A methionine sits on a helix of the target, a YahF/FdrA-like protein from Enterobacteriaceae, within reach of both helices of a 67-residue minibinder. Around it lie greasy side chains, charged ones and a proline-containing loop. All structures and binding outcomes here are computed, and none has been measured.

Target sequence: MSIRIVVKKNTYFDSVSLMSISTRANKLDGVEQAFVAMATEMNKGVLKNLGLLTPELEEAKSGDLMIVIKGASEAANDQTLVAIEDLFTHKEQGGSMKRAMPRLPVRRSMFLTATWR

Starting binder: PPKKEIKRMLLDILDYMIEIVEYLREKASKDDPPPPDEPPSSAIRAIIKILEELLESFLPFILQILS

Modelled complex:
């Protein structure tokens, strides 16, 4: 397990965009935990509860972006960072050419094979 | 069920809820008058605010309980 920390100064994204990026990052191969958030005291508290808060992160200002990855290896973390940067590019450009009503996520098949009575 | 399967299932649910919020934000940001059978932008924004508040705690919960 290897931890990667990136602090981007004076970089703002809204909380929904960052939650989307964090959620998708946590689904990537080689990621045990990922947290992408503004450096607010609340978000630092989340990192502290996860055991991922460092002095470097504590020094970040509320207008700074934190990218924290606990991954399988440094190589996995490199790949995760590339994927995260791609996600930021799509969010910053408004990434949706169309936006249809989201369909229920079967996990694409999760609820197709589940029997709920 | 194993914690990893539960974690992934919760992340999928969270991803779906975030997509709903993003869809509603896009609908609420349009200046066009809504169709007569659709709610007004102010009602959509109220729903968005409720959903955003729920989502703010959901991801940290998933990461903490399953790590």
């Amino acid at each position: 397990m290897s931890i990667r920390i990136v602090v981007k100064k004076n970089t703002y994204f809204d909380s929904v965009s960052l939650m989307s990026i964090s959620t998708r990052a946590n689904k990537l191969d080689g990621v045990e935990q990922a947290f992408v958030a503004m450096a607010t005291e609340m978000n630092k508290g989340v990192l502290k509860n996860l055991g991922l808060l460092t002095p470097e992160l504590e020094e970040a200002k509320s207008g700074d972006l934190m990218i924290v990855i606990k991954g399988a290896s440094e190589a996995a973390n490199d790949q995760t960072l590339v994927a995260i940067e791609d996600l930021f590019t799509h969010k910053e450009q408004g990434g949706s050419m169309k936006r249809a009503m989201p369909r229920l996520p079967v996990r694409r098949s999760m609820f197709l094979t589940a029997t709920w009575r | 069920p194993p914690k990893k399967e539960i974690k992934r299932m919760l992340l999928d649910i969270l991803d779906y809820m975030i997509e709903i919020v993003e869809y509603l934000r896009e609908k609420a940001s349009k200046d066009d008058p809504p169709p007569p059978d659709e709610p007004p932008s102010s009602a959509i924004r109220a729903i968005i605010k409720i959903l955003e508040e729920l989502l703010e705690s959901f991801l940290p919960f998933i990461l903490q309980i399953l790590s």

Each design applies a few edits to the parent, the best binder so far, and is compared with it.

Do D12E and R25F make the binder less effective? Yes, predicted binding is far weaker. Both sit in the binder's first helix. E12 keeps the salt bridge to target K27 but drops the one to R107, while F25 gives up arginine's bridge to target D14 and its contact with V16. Losing these charge pairs probably hurts, and the parent stays.

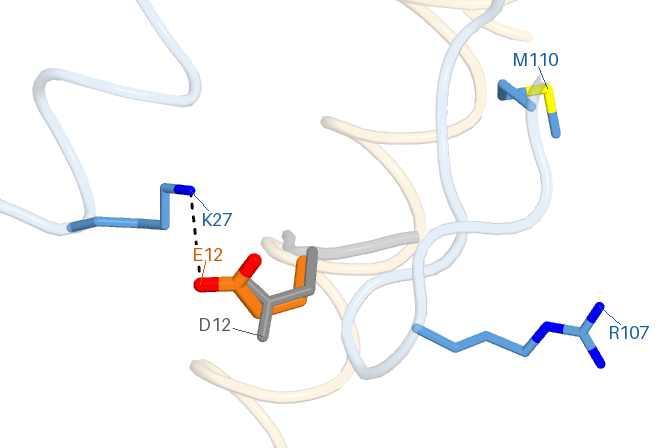
D12E near target K27, R107 and M110, with the old side chain gray, the new one orange and target residues blue. In every panel, a dashed line is a polar contact in that particular model; some don't hold up in repeat predictions, and the text doesn't count them.

Do Y16K and L55V improve the fit to the target? No, modelled binding is about unchanged, so neither is kept. The binder's Y16 ring lies along the target loop from P102 to P105, which lysine fails to hold. In the second helix, V55 touches target M19 as leucine did. The contacts don't explain why leaving the loop costs so little.

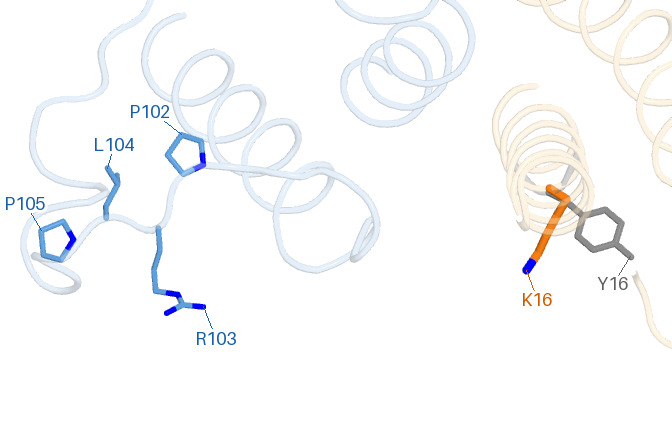
Y16K beside target P102, R103, L104 and P105.

Does a design with M17R, I18L and E22K retain, exceed or fall short of the parent's binding? It is predicted to fall short and is dropped. Binder position 17 has no lasting target contact either way, and L18 still meets target M19 and S20. K22 trades salt bridges with target K91 and R99 for contact with V16 and a hydrogen bond to S20, close to the positive R24. That exchange may cost something, but no edit is tested alone.

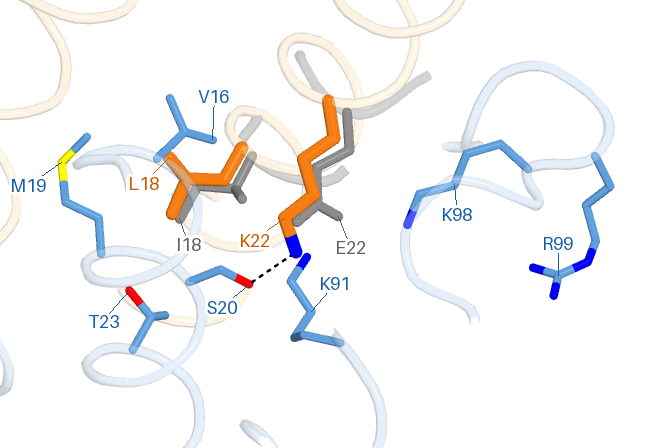
E22K and I18L among target V16, M19, S20, K91 and R99.

Do R25K and P60V weaken the binder? No, it is predicted to bind better, and this becomes the parent. K25 preserves the salt bridge to target D14, while binder E22 picks up contact with V16. V60 meets target V46 as proline did. Valine restores a backbone NH that proline lacks, so a steadier second helix is one possible explanation.

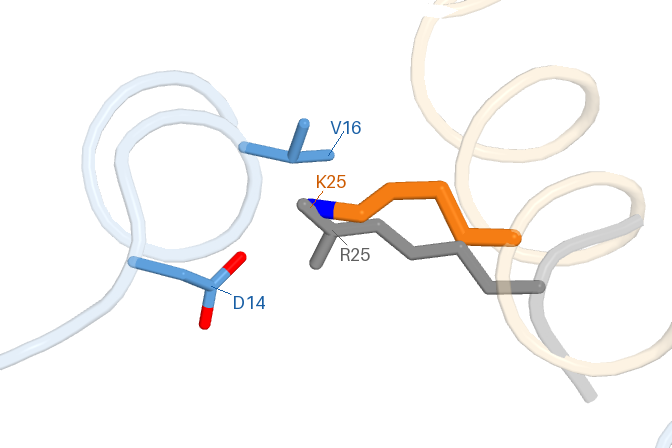
R25K next to target D14 and V16.

Is the interface better with R8A and L63F? No, computed binding worsens greatly, and both are discarded. Alanine cannot reach target K27, against which the binder's R8 rested. F63 keeps contact with target L50 and adds N26 and F35, but loses a backbone hydrogen bond to Q33. The ring may be too bulky here despite touching more.

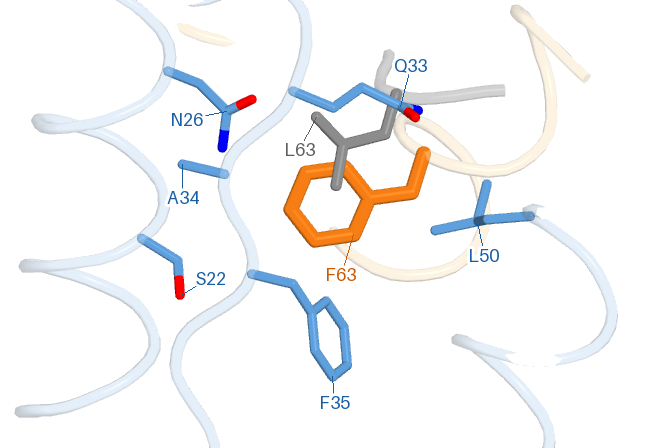
L63F among target N26, Q33, F35 and L50.

Where do D15E, E19L and L63F leave the design relative to the parent? Far below it in predicted binding, so the parent stands. E15 still pairs with target R24 and K27, but L19 loses both the bridge to R24 and contact with P102. F63 keeps the backbone bond to target Q33 this time, yet the binder shifts and its first helix sheds other contacts. Two large setbacks make L63F suspect, although it has company in both.

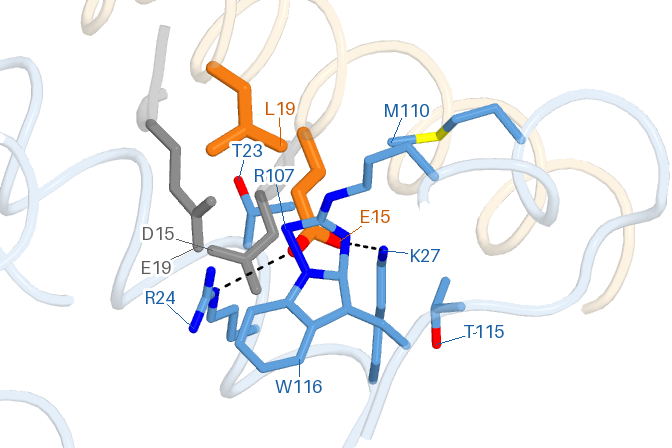
D15E and E19L near target T23, R24 and K27.

Do I20L and Y23F cost the binder anything? No, it is predicted to be about equally effective, and the parent is retained. L20 touches target P102 as isoleucine did, and F23 covers the same target loop as tyrosine, from R99 to P102. The tyrosine hydroxyl appears dispensable.

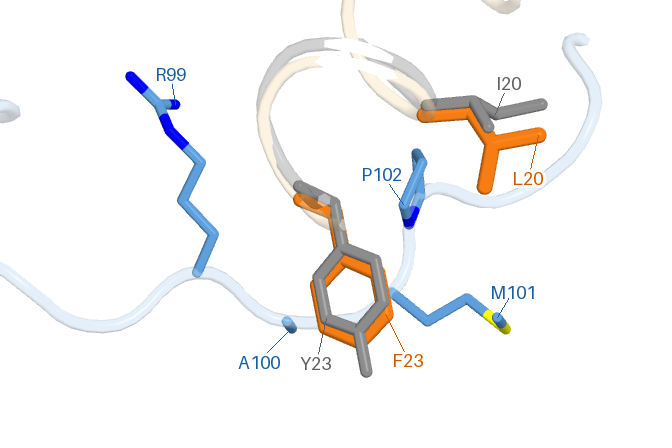
Y23F and I20L against target R99, A100, M101 and P102.

Do R8E and Y23I make a better match for the target? No, modelled binding worsens, and neither carries forward. E8 loses contact with target K27 despite its opposite charge, and I23 no longer holds the loop from R99 to P102. A flat ring probably spans that loop better than a short branched chain, though R8E may share the blame.

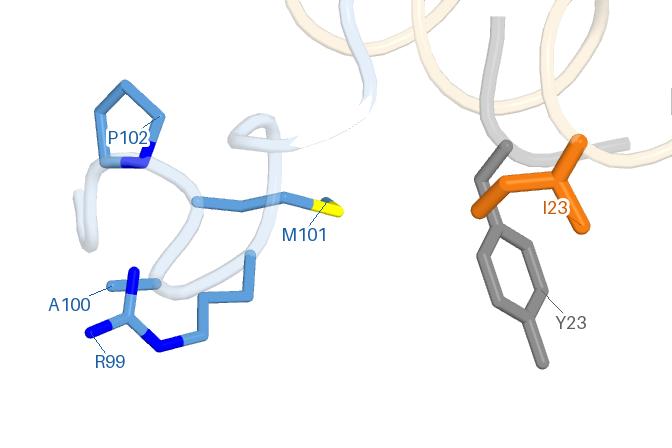
Y23I beside the target loop from R99 to P102.

With L11V and E52N, does binding hold, rise or fall? It falls sharply in the prediction, and the parent stays. The shorter V11 still meets target T23 and K27 but misses N26. In the second helix, N52 exchanges contact with target V16 for a hydrogen bond to S15. The binder's tail also loses contacts with target L50 and Q33, suggesting a loosening beyond the edited positions.

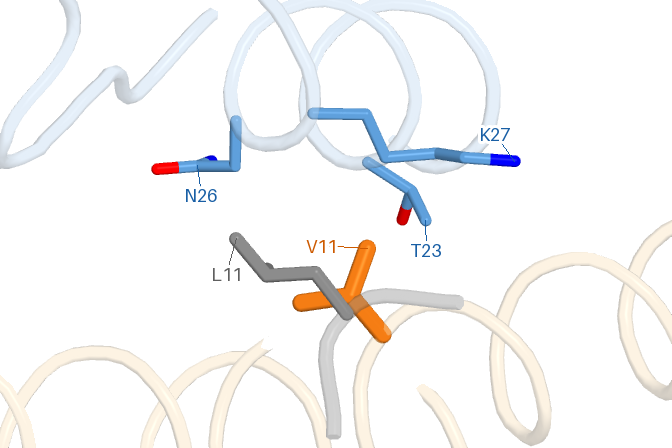
L11V facing target T23, N26 and K27.

Do K7R, E56F and L59Q render the binder less effective? No, the prediction is for stronger binding, and all three enter the parent. R7 keeps lysine's hydrogen bond to the backbone of target E32 and adds bonds to the backbone and side chain of N26. Where E56 touched only target M19, F56 settles among M19, F35, M42 and V46, a greasy pocket that should suit a ring better than a charge. Q59 hydrogen-bonds to the M19 backbone, where leucine only grazed the target. Any of these could contribute.

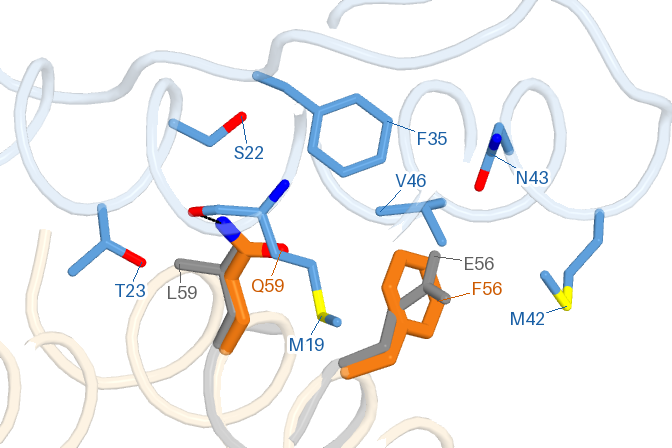
E56F and L59Q among target M19, T23, F35, M42 and V46.

Do R7L and F56V improve the interface? No, predicted binding is much worse, so they are set aside. Leucine's side chain cannot hydrogen-bond, and binder position 7 lets go of target N26 and E32. V56 reaches only target M19, leaving the rest of the pocket. Both losses plausibly matter.

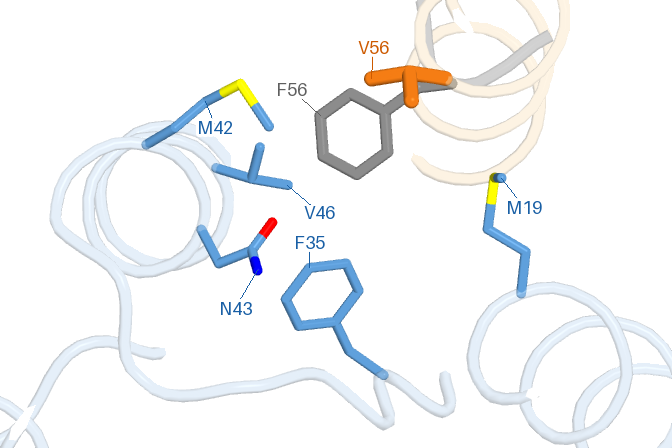
F56V by target M19, F35, M42 and V46.

Does the design with E22D, F56L and S67D match, beat or trail the parent? It trails in computed binding and is not adopted. The shorter D22 loses the salt bridge to target K91. L56 reaches target F35, M42 and V46 but misses M19, apparently filling the pocket less fully. At the binder's tip, D67 loses serine's contact with target Q33.

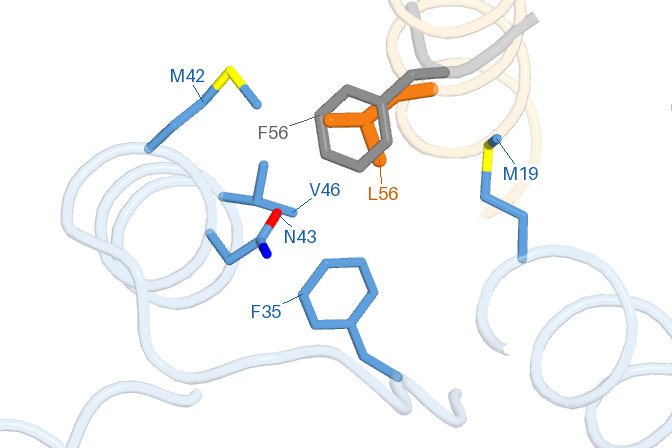
F56L by target M19, F35, M42 and V46.

Is the binder less effective with Y16F, V21M and F56W? Yes, predicted binding weakens, and the parent remains. F16 moves along the target loop, gaining P102 and losing P105, while M21 keeps contact with target V16. W56 hydrogen-bonds to target N43 and touches M42 and V46, but leaves M19 and F35. Tryptophan may be too large to sit where phenylalanine does.

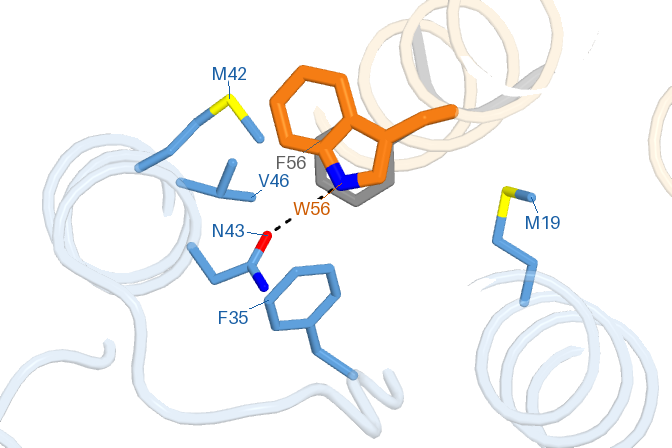
F56W by target M19, F35, M42, N43 and V46.

Do D12W, L14S and Q64L give a more complementary surface? No, modelled binding is far worse, and none is kept. W12 abandons the salt bridge to target K27 and leans on P105. S14 replaces leucine's nonpolar contact with target T23 by a hydrogen bond. L64 lies against target N49 and L50, which glutamine only brushed. The lost charge pair and the smaller side chain at 14 are the likelier culprits.

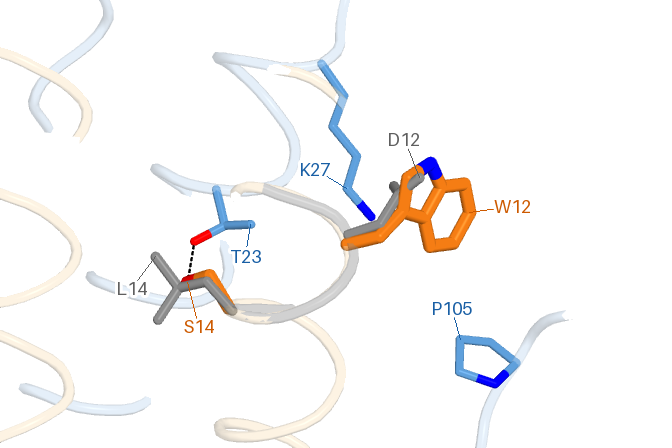
D12W and L14S near target T23, K27 and P105.

Do E22K and E52K take the design above the parent, below it or neither? Above it in predicted binding, making this the new parent. K22 gives up the bridge to target K91 and contact with V16, but hydrogen-bonds to S20 and rests against R99, still near the like-charged R24. K52 touches target V16 as glutamate did. The contacts don't clearly explain the gain. E22K also appeared in a weaker design, so its companion edits or the changed parent evidently matter.

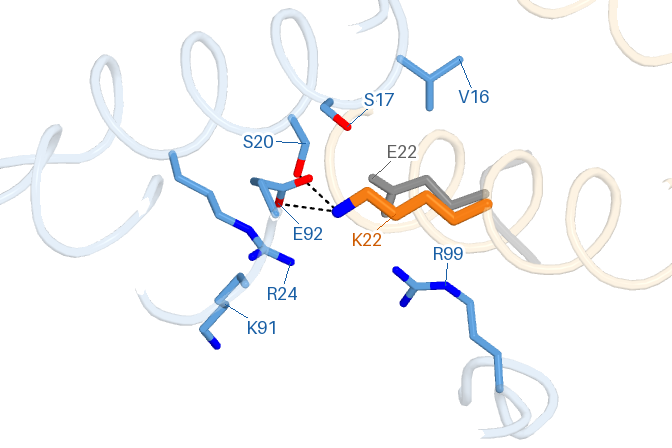
E22K among target V16, S20, R24, K91 and R99.

Do K27E and S67Q reduce binding? Yes, it is predicted to weaken, and both are dropped. The binder's own position 27 makes no lasting target contact with either charge. S67 hydrogen-bonds to the backbone of target E32 and nestles against Q33, whereas the longer glutamine only skims them. Losing that hold at the tip may be the cause.

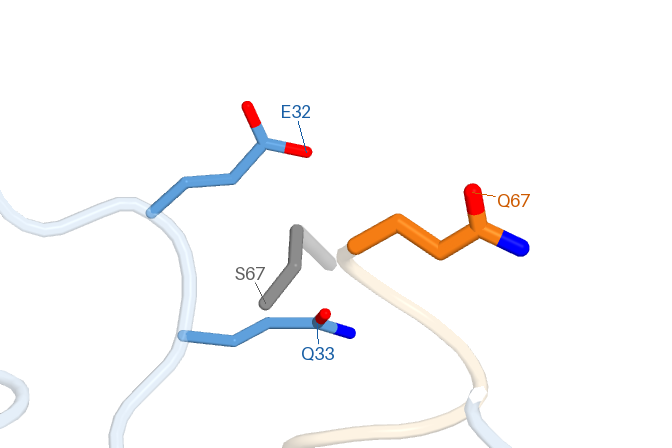
S67Q near target E32 and Q33.

Does the fit improve with E5D and L14F? No, computed binding worsens, so the parent stays. Binder position 5 stays clear of the target. F14 keeps contact with target T23 and extends to M19, while binder F56 loses M19 and F35. The new ring seems to disturb the one already in the pocket.

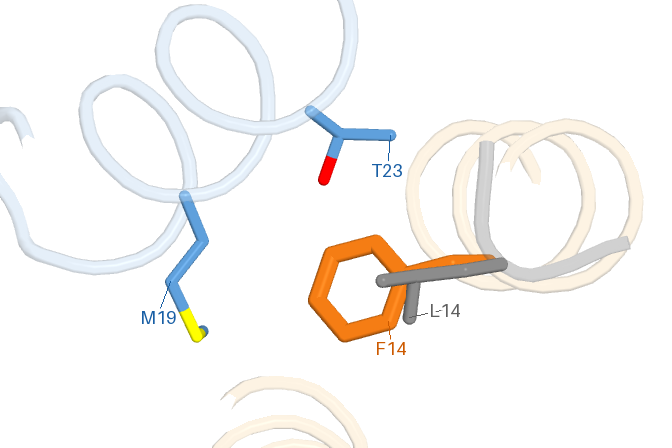
L14F against target M19 and T23.

Does a design with K30E and Q64L retain, exceed or fall short of the parent's binding? It is predicted to roughly retain it, which leaves the parent in place. Position 30, in a binder loop, has no stable target contact before or after. L64 keeps glutamine's contact with target L50 and adds N49, to no evident benefit. This also suggests that Q64L was not behind the large drop seen alongside D12W and L14S.

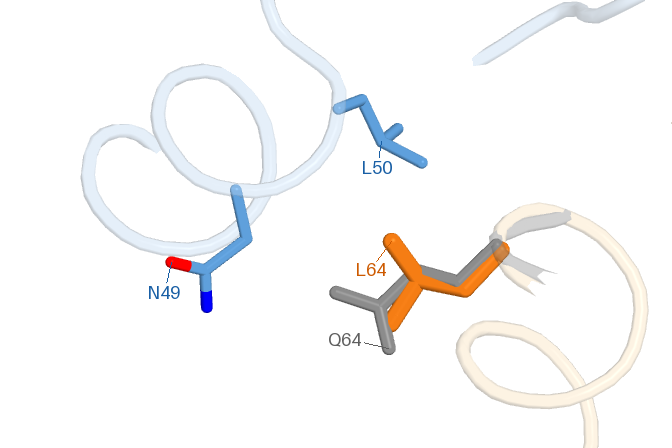
Q64L beside target N49 and L50.

Do K30E and S67Q make the binder less effective? Yes, predicted binding declines, and neither is kept. E30 only grazes target K98. Q67 again loses the hydrogen bond to the backbone of target E32, and binder Q59 and Q64 again let go of target T23 and L50. Since K30E was tolerated with Q64L, and both S67Q designs fare worse, the glutamine is the probable cause.

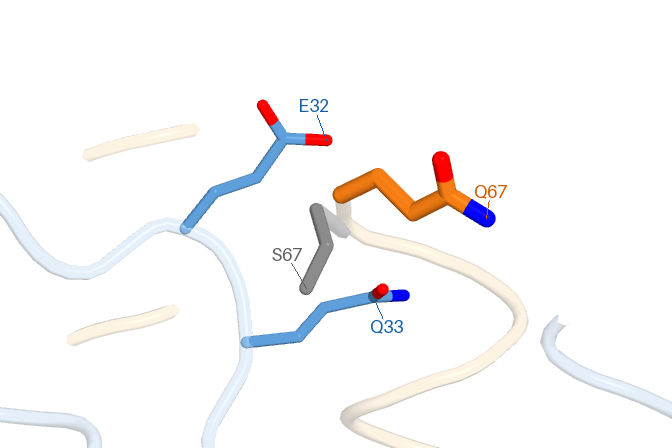
S67Q with target E32 and Q33.

The best design overall carries K7R, E22K, R25K, E52K, E56F, L59Q and P60V. It is predicted to bind far better than the starting binder, with a confidently modelled interface.

Final binder: PPKKEIRRMLLDILDYMIEIVKYLKEKASKDDPPPPDEPPSSAIRAIIKILKELLFSFQVFILQILS

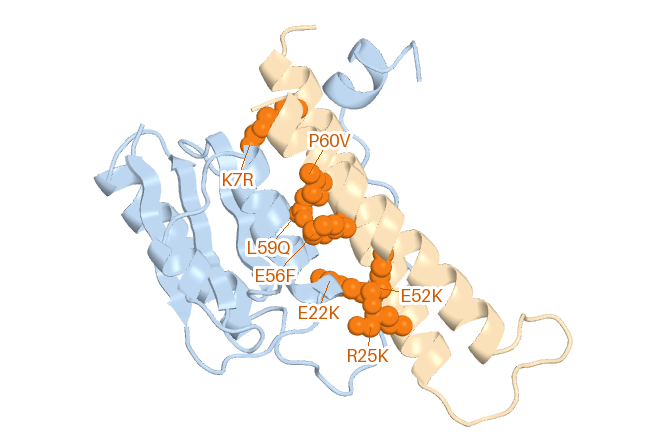
The whole final complex, with the target pale blue, the binder pale orange and side chains that differ from the start as orange spheres.

For this target, the predictions favor phenylalanine at binder position 56, in the pocket formed by target M19, F35, M42 and V46. Designs with valine, leucine or tryptophan there all fare worse, though each carries other edits. Around that pocket they favor moderate nonpolar side chains at binder positions 11, 14, 60 and 63, and along the target loop from R99 to P102, an aromatic ring at binder position 23.

The favored polar contacts come from binder R7 to target N26 and E32, from binder Q59 to target M19 and T23, and from the small binder S67 to the E32 backbone. Acidic residues at binder positions 12, 15 and 19 meet the target's K27 and R24, and a positive residue at 25 meets its D14. The best design also has lysines at 22 and 52, whose separate roles remain uncertain.

The predictions argue against breaking the charge pairs at binder positions 12, 19 and 25, shrinking 11 or 14, lengthening 67, or placing rings at 14 or 63, where the added contacts come with weaker modelled binding.